The target is a DUF5071 domain-containing protein from Mesorhizobium, possibly a single domain of it: MIDLQSLLPRDKYDLDSIPLIVKAGYPAIAPILDELLDWTADGNWPVARPLADFFVTLGPPLIDPISQVLQGTDGTQKWHCINLIVQRLPTDILRGLEKDLRRLADYPSDDDRREEVDVEAREILLRLEPVQT

The starting binder is an antibody Fv: VH: QVQLVESGGGLVKPGGSLRLSCAASGFTFSNGWMSWVRQAPGKGLEWVGRIKSKAFGGTTDYAAPVKGRFTFSRDDSKNTLYLQMSSLKTEDTALYYCTTRRVLGFWSYLKKEYWGQGTLVTVSS VL: DIQMTQSPSSLSASVGDRVTITCRASQSIYIRLNWYQQKPGKAPKFLIYAAWFLAGGVPSRFRGSGSGTDFTLTISSLQPEDFATYYCQQYRYGQYTFGQGTKVEIK

This is the structural model for those sequences.
């Protein structure tokens, strides 16, 4: 039995939890991946940077958790999710997020516009467009 | 290669008007958000304002010292950014740069901003 | 309006030194902060975005850190080409305010 509850950061300053999360790795952390992703919601949190660095290495398992964040209502969290994680992902992973990114670019909420989430989403979509011959 | 070339600077008296141009090439100008940044001789950088691309409403934001006196516009068919200055003050004396806040599309992957070399505006009696 | 204050205004250093420049925002900007390098007579060069990430082509001796209101640019081993003035710039609230600059001079 994996003690997943003990791997979660206790607060935004719990940097000691990060090496344990990395050591456990994927797929062991899969049941708490959504909750771990929430700890990247605010760049002011000391745990956000090292968690984001770890998440960038995970590949396809991130698609559904990230999609859930991008469908949410928190523009600040979406901005951080895009800048800390999504913009650093390979193109093949980004295509799994294309629908969410297009919705944010084309139909942003007022909060998305204020936080420039629509701008960040559009920038990534332009990387996915085919090169014209 | 991306190139931004400012022109239209010169000597003007206080209260006067001047129009600056910034000719762009090497990227899809209509996707770019454009800014003007100025630097008085021997001083630091001062953001003047920004104009968004048409896709984001083409709206402008200005720094407080120039609001109401400066107007940005863009002509995407000519790949040109404009700065219309009026009611000029001696405090407006500076080298004026145009710059991309973002160069969307192919260049966005490179995470670069591009700057012109500037055009000098001197406001003096 | 968000005010950006850099410290120090100038410093003297030798090649090989570790150089640290700070930038303080008058209110939280999360990590929405850029760093720029400017040499005399030249246009500014984009160094760092989102407080932490290197712009394209920037050497790894440059590092950005900090969040909220307090930010740091570090040059781990100063090179001859790094003598310049450095500016931070915030981009949170639709105003793209620069700090006043930090001049790094040869000792």
């Amino acid at each position: 039995m994996i003690d997943l509850q003990s791997l979660l950061p206790r607060d935004k300053y719990d940097l000691d939890s990060i090496p344990l999360i990395v050591k456990a790795g994927y797929p062991a952390i899969a049941p708490i991946l959504d909750e771990l992703l929430d700890w990247t919601a605010d760049g002011n949190w000391p745990v956000a940077r090292p968690l984001a660095d770890f998440f960038v290495t995970l590949g396809p398992p991130l698609i559904d958790p990230i999609s859930q964040v991008l469908q949410g209502t928190d523009g600040t969290q979406k901005w951080h999710c895009i800048n800390l994680i999504v913009q650093r992902l390979p193109t093949d992973i980004l295509r799994g997020l294309e629908k969410d990114l297009r919705r944010l670019a084309d139909y942003p909420s007022d909060d998305d516009r204020r936080e420039e989430v629509d701008v960040e989403a559009r920038e990534i979509l332009l990387r996915l467009e085919p090169v014209q011959t | 290669q991306v190139q931004l070339v400012e022109s239209g600077g010169g000597l003007v008296k206080p209260g006067g008007s001047l129009r600056l141009s910034c000719a762009a090439s090497g990227f899809t100008f209509s996707n770019g958000w454009m800014s003007w940044v100025r630097q008085a001789p021997g001083k630091g950088l001062e953001w003047v304002g920004r104009i968004k691309s048409k896709a984001f409403g083409g709206t402008t934001d200005y720094a407080a010292p120039v609001k109401g006196r400066f107007t940005f516009s863009r002509d995407d068919s000519k790949n040109t950014l404009y700065l219309q200055m009026s009611s000029l003050k001696t405090e407006d004396t500076a080298l004026y740069y145009c710059t991309t806040r973002r160069v969307l599309g192919f260049w966005s992957y490179l995470k670069k901003e591009y700057w012109g070399q500037g055009t000098l505006v001197t406001v003096s009696s | 309006d968000i005010q950006m204050t850099q410290s120090p205004s100038s410093l003297s250093a030798s090649v090989g030194d570790r150089v640290t420049i700070t930038c303080r925002a008058s209110q939280s900007i999360y990590i929405r902060l850029n760093w720029y390098q400017q040499k005399p007579g030249k246009a500014p060069k984009f160094l760092i975005y989102a407080a932490w990430f290197l712009a394209g082509g920037v050497p790894s001796r440059f590092r950005g850190s900090g969040s909220g209101t307090d930010f740091t640019l570090t040059i781990s081993s100063l090179q001859p080409e790094d003598f310049a003035t450095y500016y931070c710039q915030q981009y949170r609230y639709g105003q793209y305010t620069f700090g006043q600059g930090t001049k790094v001079e040869i000792k």

The site is mostly helical. The light chain faces the Asp42–Asn44 loop and a surface around Trp79, His80 and Leu84, while the heavy chain faces the helix bearing Val119, Glu123 and Arg127. An acidic loop presents Glu115 and Glu116. Binder residues carry the prefix H: or L: and are numbered sequentially along each chain; target residues have no prefix.

None of these binders has been made or assayed, so all structures and outcomes are computed. Each candidate is built on and compared with the template, the best design so far.

## Candidate 1

For the H:E113Y variant, binding to the target probably stays about the same. Neither glutamate nor tyrosine at this CDR-H3 position makes a lasting target contact, which may explain the tolerance. The mutation is not kept.

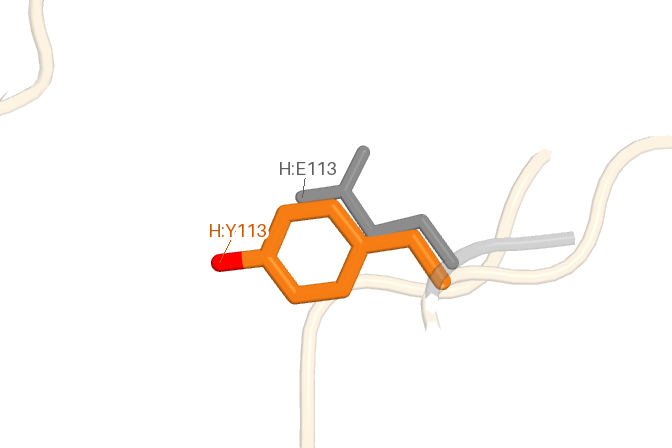
H:E113Y, with the old side chain gray and the new one orange; target residues, blue in close-ups, are too distant to appear. Here and below, any dashes link polar atoms that lie close in one sampled model; the text counts only contacts that most of the models share.

## Candidate 2

L:R92K is expected to weaken binding. In CDR-L3, L:Arg92 forms a salt bridge with Glu115, whereas the lysine variant cannot be placed reliably on the target. The charge is conserved, so arginine's reach and forked hydrogen-bonding group may matter in this template.

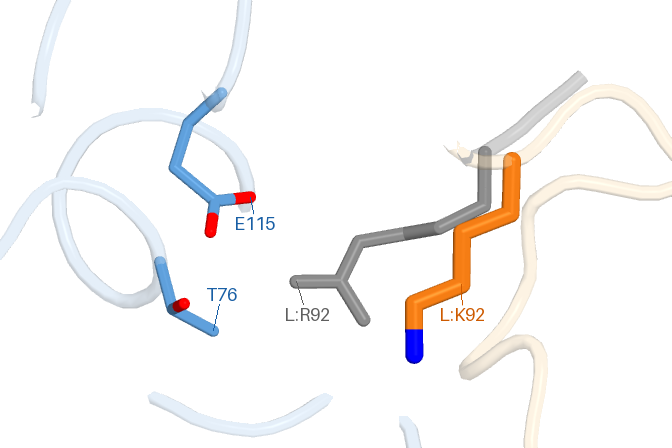
L:R92K beside target Thr76 and Glu115.

## Candidate 3

The predicted outcome of H:L104G/L:R32T/L:R92Q is a greatly destabilized complex. In the template, H:Leu104 rests against Glu123 and Leu126, and both light-chain arginines pair with Glu115. The variant has no dependable pose. Removing two positive charges from one carboxylate is a plausible cause, though the glycine may also contribute.

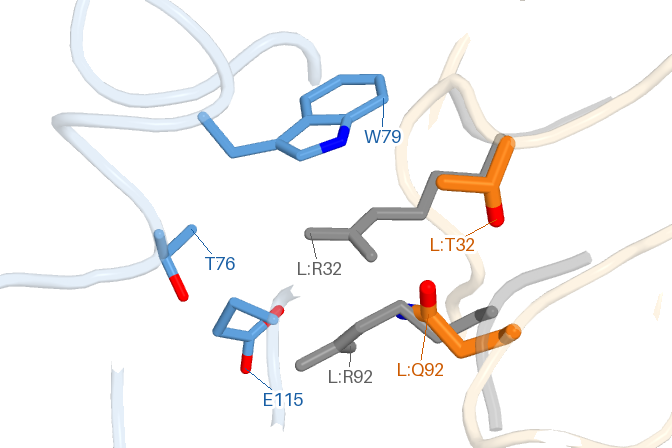
L:R32T/L:R92Q overlaid on the template's pose, with target Thr76, Trp79 and Glu115.

## Candidate 4

The L:Y30N variant's engagement with the target likely remains steady. The CDR-L1 tyrosine lies against Asp42, Asn44, Thr76 and His80; asparagine instead hydrogen-bonds to Asp42, His80 and the Gly43 backbone. Elsewhere, H:Asn31 meets Leu126 and L:Tyr49 meets Gln87, while H:Leu104 leaves Glu123. Polar bonds seem to compensate for the ring's packing. The template keeps tyrosine.

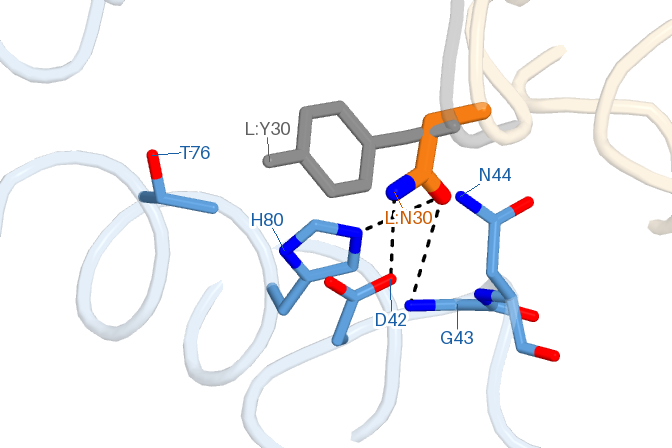
L:Y30N among target Asp42, Gly43, Asn44, Thr76 and His80.

## Candidate 5

Against the template, H:L104I/H:Y109E/L:I31T is predicted to give a far poorer binder. H:Leu104 originally contacts Glu123 and Leu126, H:Tyr109 contacts Arg127, and L:Ile31 nestles against Gly43, Trp79 and His80. No convincing arrangement emerges afterward. Polar threonine may suit that aromatic patch poorly, but the mutations' effects cannot be separated.

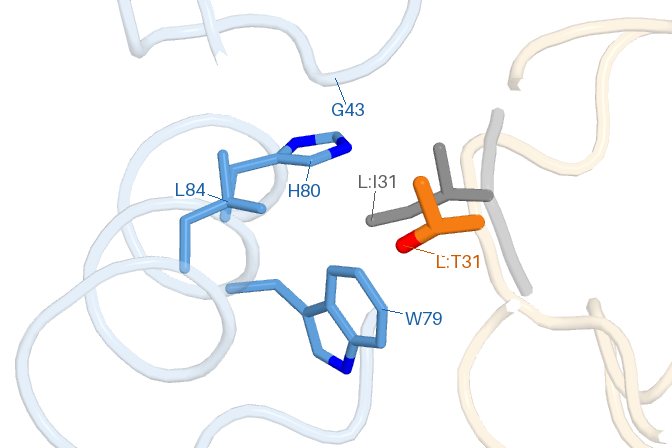
L:I31T with target Gly43, Trp79, His80 and Leu84.

## Candidate 6

In the model, L:R32L appears to impair binding severely. This CDR-L1 arginine leans on Trp79, forms a salt bridge with Glu115 and hydrogen-bonds to that glutamate's backbone. Leucine offers a hydrophobic surface but neither polar interaction, which probably explains why its pose is uncertain.

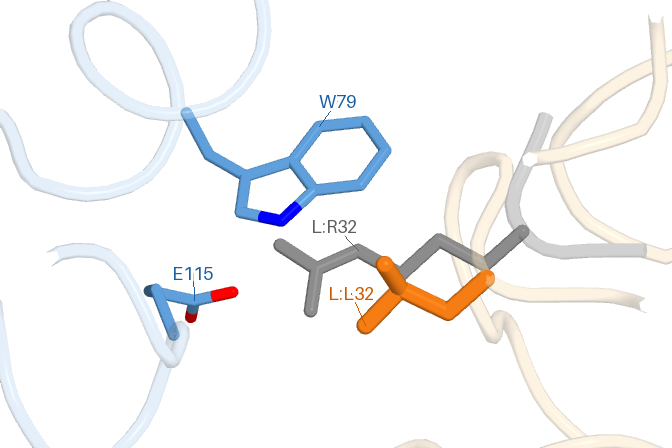
L:R32L beside target Trp79 and Glu115.

## Candidate 7

For the L:R92S variant, predicted binding deteriorates sharply, and no trustworthy pose remains. Serine is short and neutral, so it cannot replace the salt bridge from L:Arg92 to Glu115. It fares worse than lysine, suggesting that a long, positive side chain retains some value in this template.

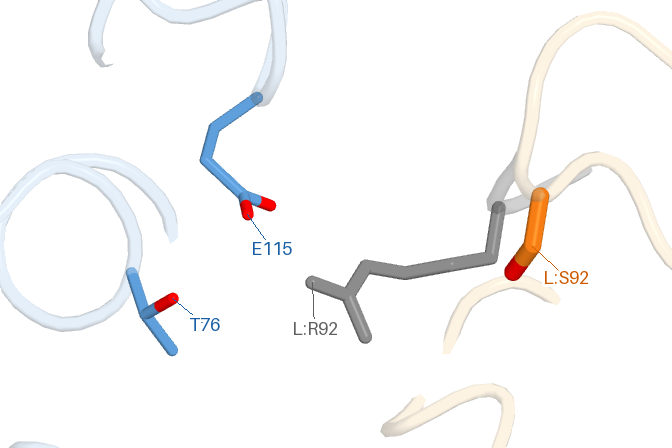
L:R92S overlaid on the template's pose, with target Thr76 and Glu115.

## Candidate 8

H:F56L/H:F106S/L:R92K is expected to improve binding greatly, and becomes the template. In CDR-H2, H:Leu56 keeps phenylalanine's contacts with Val119 and Arg122 but loses Asp118. In CDR-H3, H:Ser106 grazes Thr91, where phenylalanine had no stable partner. L:Lys92 gives up the Glu115 salt bridge and makes no lasting contact.

The pose also shifts. H:Asn31 reaches Leu126, H:Arg101 pairs with Glu123 and H:Val103 meets Arg127, while H:Arg102 releases Glu120 and H:Leu104 leaves Glu123. Since L:R92K alone is unfavorable, the gain presumably involves one or both heavy-chain mutations, perhaps because smaller side chains let the loops settle differently.

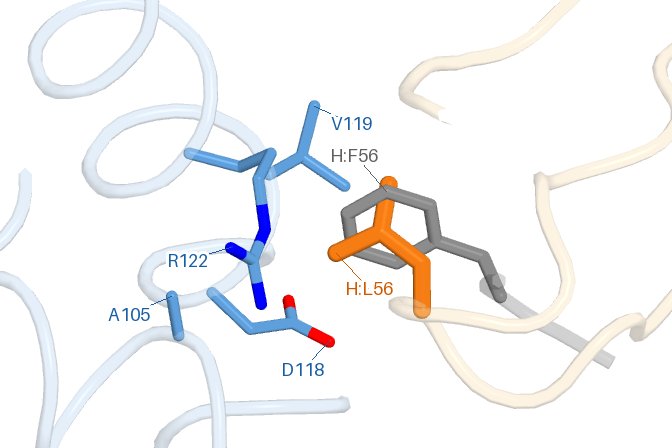
H:F56L with target Ala105, Asp118, Val119 and Arg122.

## Candidate 9

The computed outcome of H:N31M/H:L56R/L:F53S is a much less stable complex. In the template, H:Asn31 touches Leu126, H:Leu56 touches Val119 and Arg122, and L:Phe53 covers Leu84 and Arg88. The variant's placement is unresolved. Repulsion between H:Arg56 and Arg122 is one possible cause, and loss of the CDR-L2 ring is another.

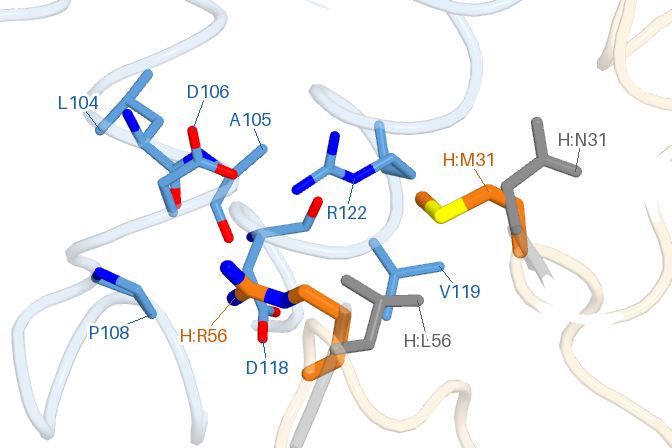
H:N31M/H:L56R overlaid on the template's pose, with target residues including Asp118, Val119 and Arg122.

## Candidate 10

The H:Y109I/L:I31Y/L:R32K variant's modelled engagement with the target fades markedly, leaving no reliable pose. H:Tyr109 only brushes Gln87 in this template, but L:Ile31 fits against Gly43, Trp79, His80 and Leu84, and L:Arg32 holds Trp79 and Glu115. Tyrosine may crowd the patch, or lysine may miss arginine's bonding geometry.

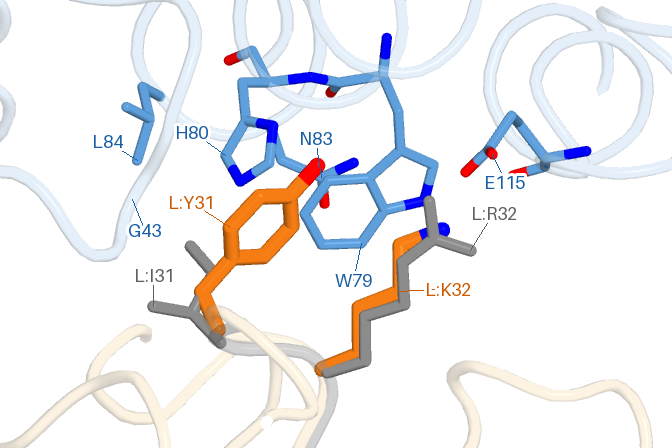
L:I31Y/L:R32K overlaid on the template's pose, with target residues including Trp79, His80, Leu84 and Glu115.

## Candidate 11

Against the template, H:R50T is predicted to make a far poorer binder. H:Arg50 in CDR-H2 forms a salt bridge with Glu116, and the threonine variant has no well-defined pose. Threonine removes both charge and bulk, so this mutation alone cannot show which matters.

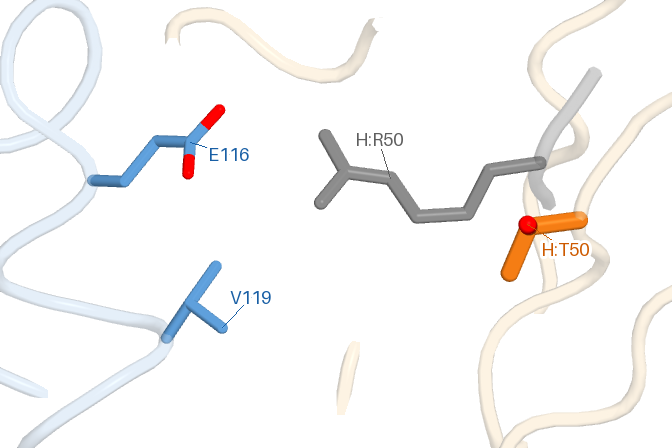
H:R50T near target Glu116 and Val119.

## Candidate 12

H:Y109G/H:K111Y/H:E113I appears to impair predicted binding heavily. Of these CDR-H3 residues, H:Tyr109 skims Gln87 and H:Glu113 has no steady partner, but H:Lys111 bridges to Glu120 and Glu123. The variant cannot be positioned with confidence. Losing the lysine's charge is a likely factor, and glycine may also loosen the loop.

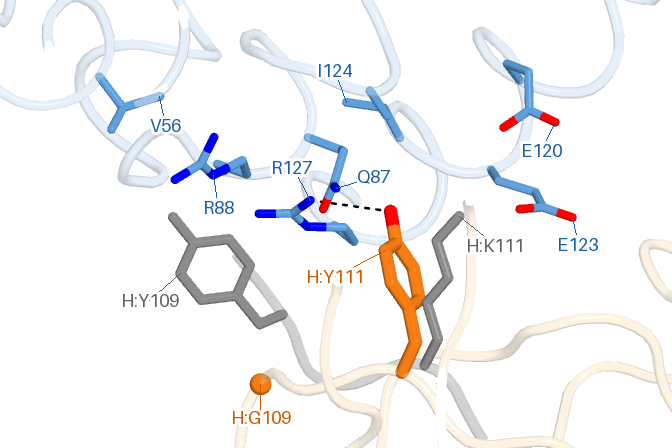
H:Y109G/H:K111Y with target residues including Gln87, Glu120, Glu123 and Arg127.

## Candidate 13

For the H:G105S variant, binding probably persists unchanged. The CDR-H3 glycine's marginal contact with Arg127 disappears, serine finds no lasting partner, and H:Arg101 gains a salt bridge with Glu120. These changes seem to have little net effect, and the template keeps glycine.

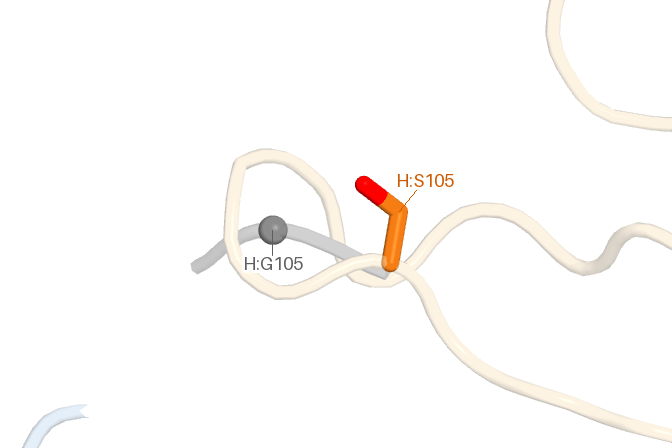
H:G105S, with the template overlaid on the variant's pose and no target residue near enough to draw.

## Candidate 14

L:I31A is expected to weaken binding drastically. Alanine's methyl group probably cannot fill the space that isoleucine occupies against Gly43, Trp79, His80 and Leu84, and the pose becomes uncertain. This single mutation isolates the importance of the CDR-L1 side chain.

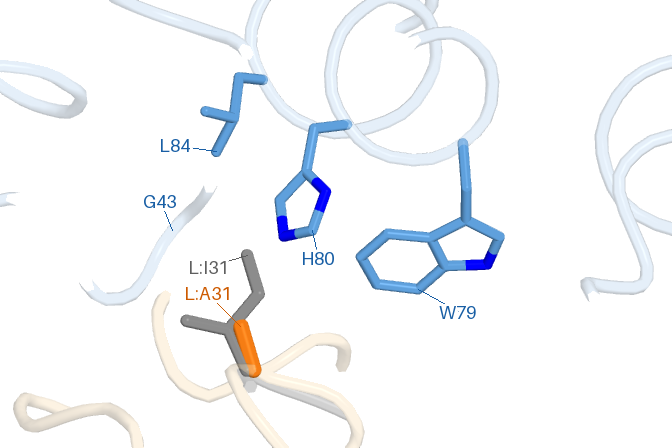
L:I31A overlaid on the template's pose, with target Gly43, Trp79, His80 and Leu84.

## Candidate 15

The predicted outcome of H:R102L is a more stable complex, and the mutation joins the template. Neither side chain at this CDR-H3 position contacts the target consistently. Nearby, the salt bridges from H:Arg101 to Glu123 and from H:Lys111 to Glu120 are lost. The contacts do not explain the gain.

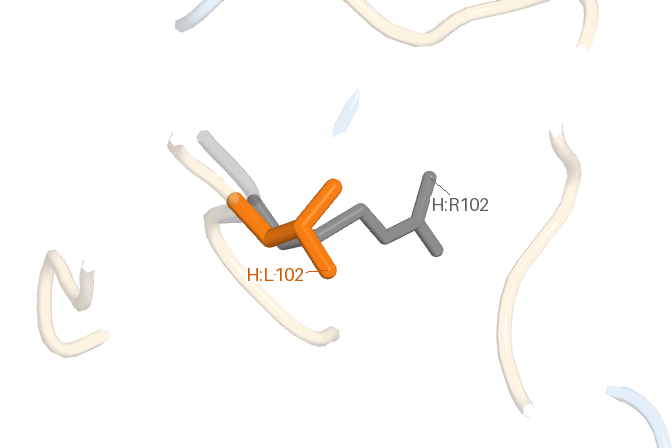
H:R102L, with no target residue near enough to draw.

## Candidate 16

The H:W33I variant's engagement with the target likely intensifies, and this mutation is also carried forward. Tryptophan and isoleucine in CDR-H1 both rest on Val119. The smaller aliphatic side chain may fit there more comfortably, though the unchanged contacts leave the reason open.

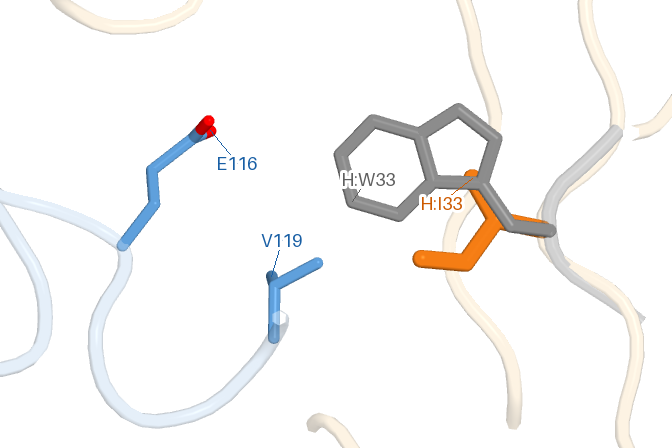
H:W33I beside target Glu116 and Val119.

## Candidate 17

Against the template, H:R50F is predicted to leave binding about as it is. The Glu116 salt bridge disappears, phenylalanine makes no stable target contact, and L:Ile31 loses touch with Leu84. Set beside H:R50T, this suggests that bulk matters more than charge here, although the two templates differ. Arginine stays.

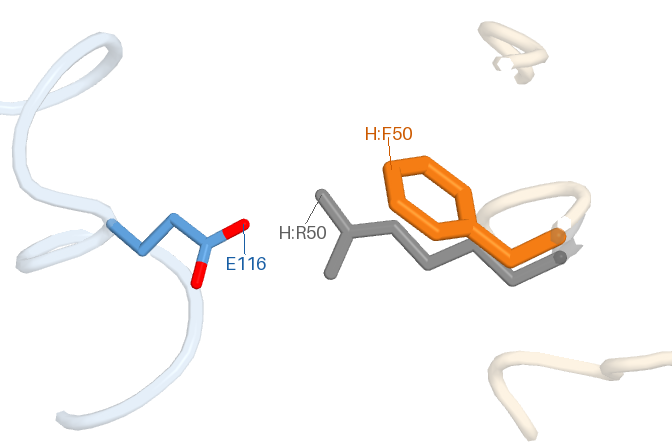
H:R50F near target Glu116.

## The resulting design

The best design is candidate 16, carrying H:W33I/H:F56L/H:R102L/H:F106S/L:R92K. It has a confidently modelled interface and is predicted to bind far better than the starting Fv.

Its sequence is: VH: QVQLVESGGGLVKPGGSLRLSCAASGFTFSNGIMSWVRQAPGKGLEWVGRIKSKALGGTTDYAAPVKGRFTFSRDDSKNTLYLQMSSLKTEDTALYYCTTRLVLGSWSYLKKEYWGQGTLVTVSS VL: DIQMTQSPSSLSASVGDRVTITCRASQSIYIRLNWYQQKPGKAPKFLIYAAWFLAGGVPSRFRGSGSGTDFTLTISSLQPEDFATYYCQQYKYGQYTFGQGTKVEIK

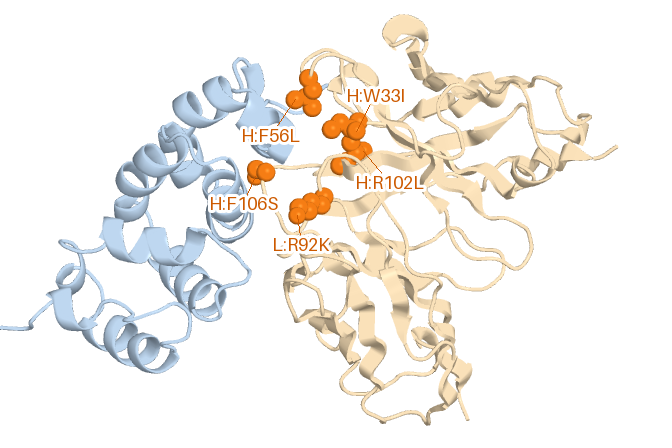
The whole final complex, with the target pale blue, the binder pale orange and the side chains that differ from the start as orange spheres.

On the light chain, the predictions most clearly favor a substantial aliphatic side chain at L:Ile31, against Trp79 and His80, and an arginine at L:Arg32, engaging Trp79 and Glu115. Avoid shrinking the first or making the second hydrophobic. L:Tyr30 can trade ring packing for asparagine's hydrogen bonds. The aromatic L:Trp52 and L:Phe53 cover Leu84, though neither is mutated alone. Arginine is preferred at light-chain position 92 in the starting pose, and lysine is accommodated alongside H:F56L/H:F106S.

On the heavy chain, the predictions favor medium aliphatic side chains around Val119: H:Ile33 and, with less direct evidence, H:Leu56. They also favor leucine over arginine at position 102, and a large residue at position 50, where threonine is best avoided. H:Val103 against Glu123 and Arg127, the H:Ser106 backbone bond to Thr91 and the positive H:Lys111 at Glu123 are sensible to preserve, though their separate contributions are unknown. Avoid judging a design by its salt bridges alone, since some can be lost with no predicted penalty.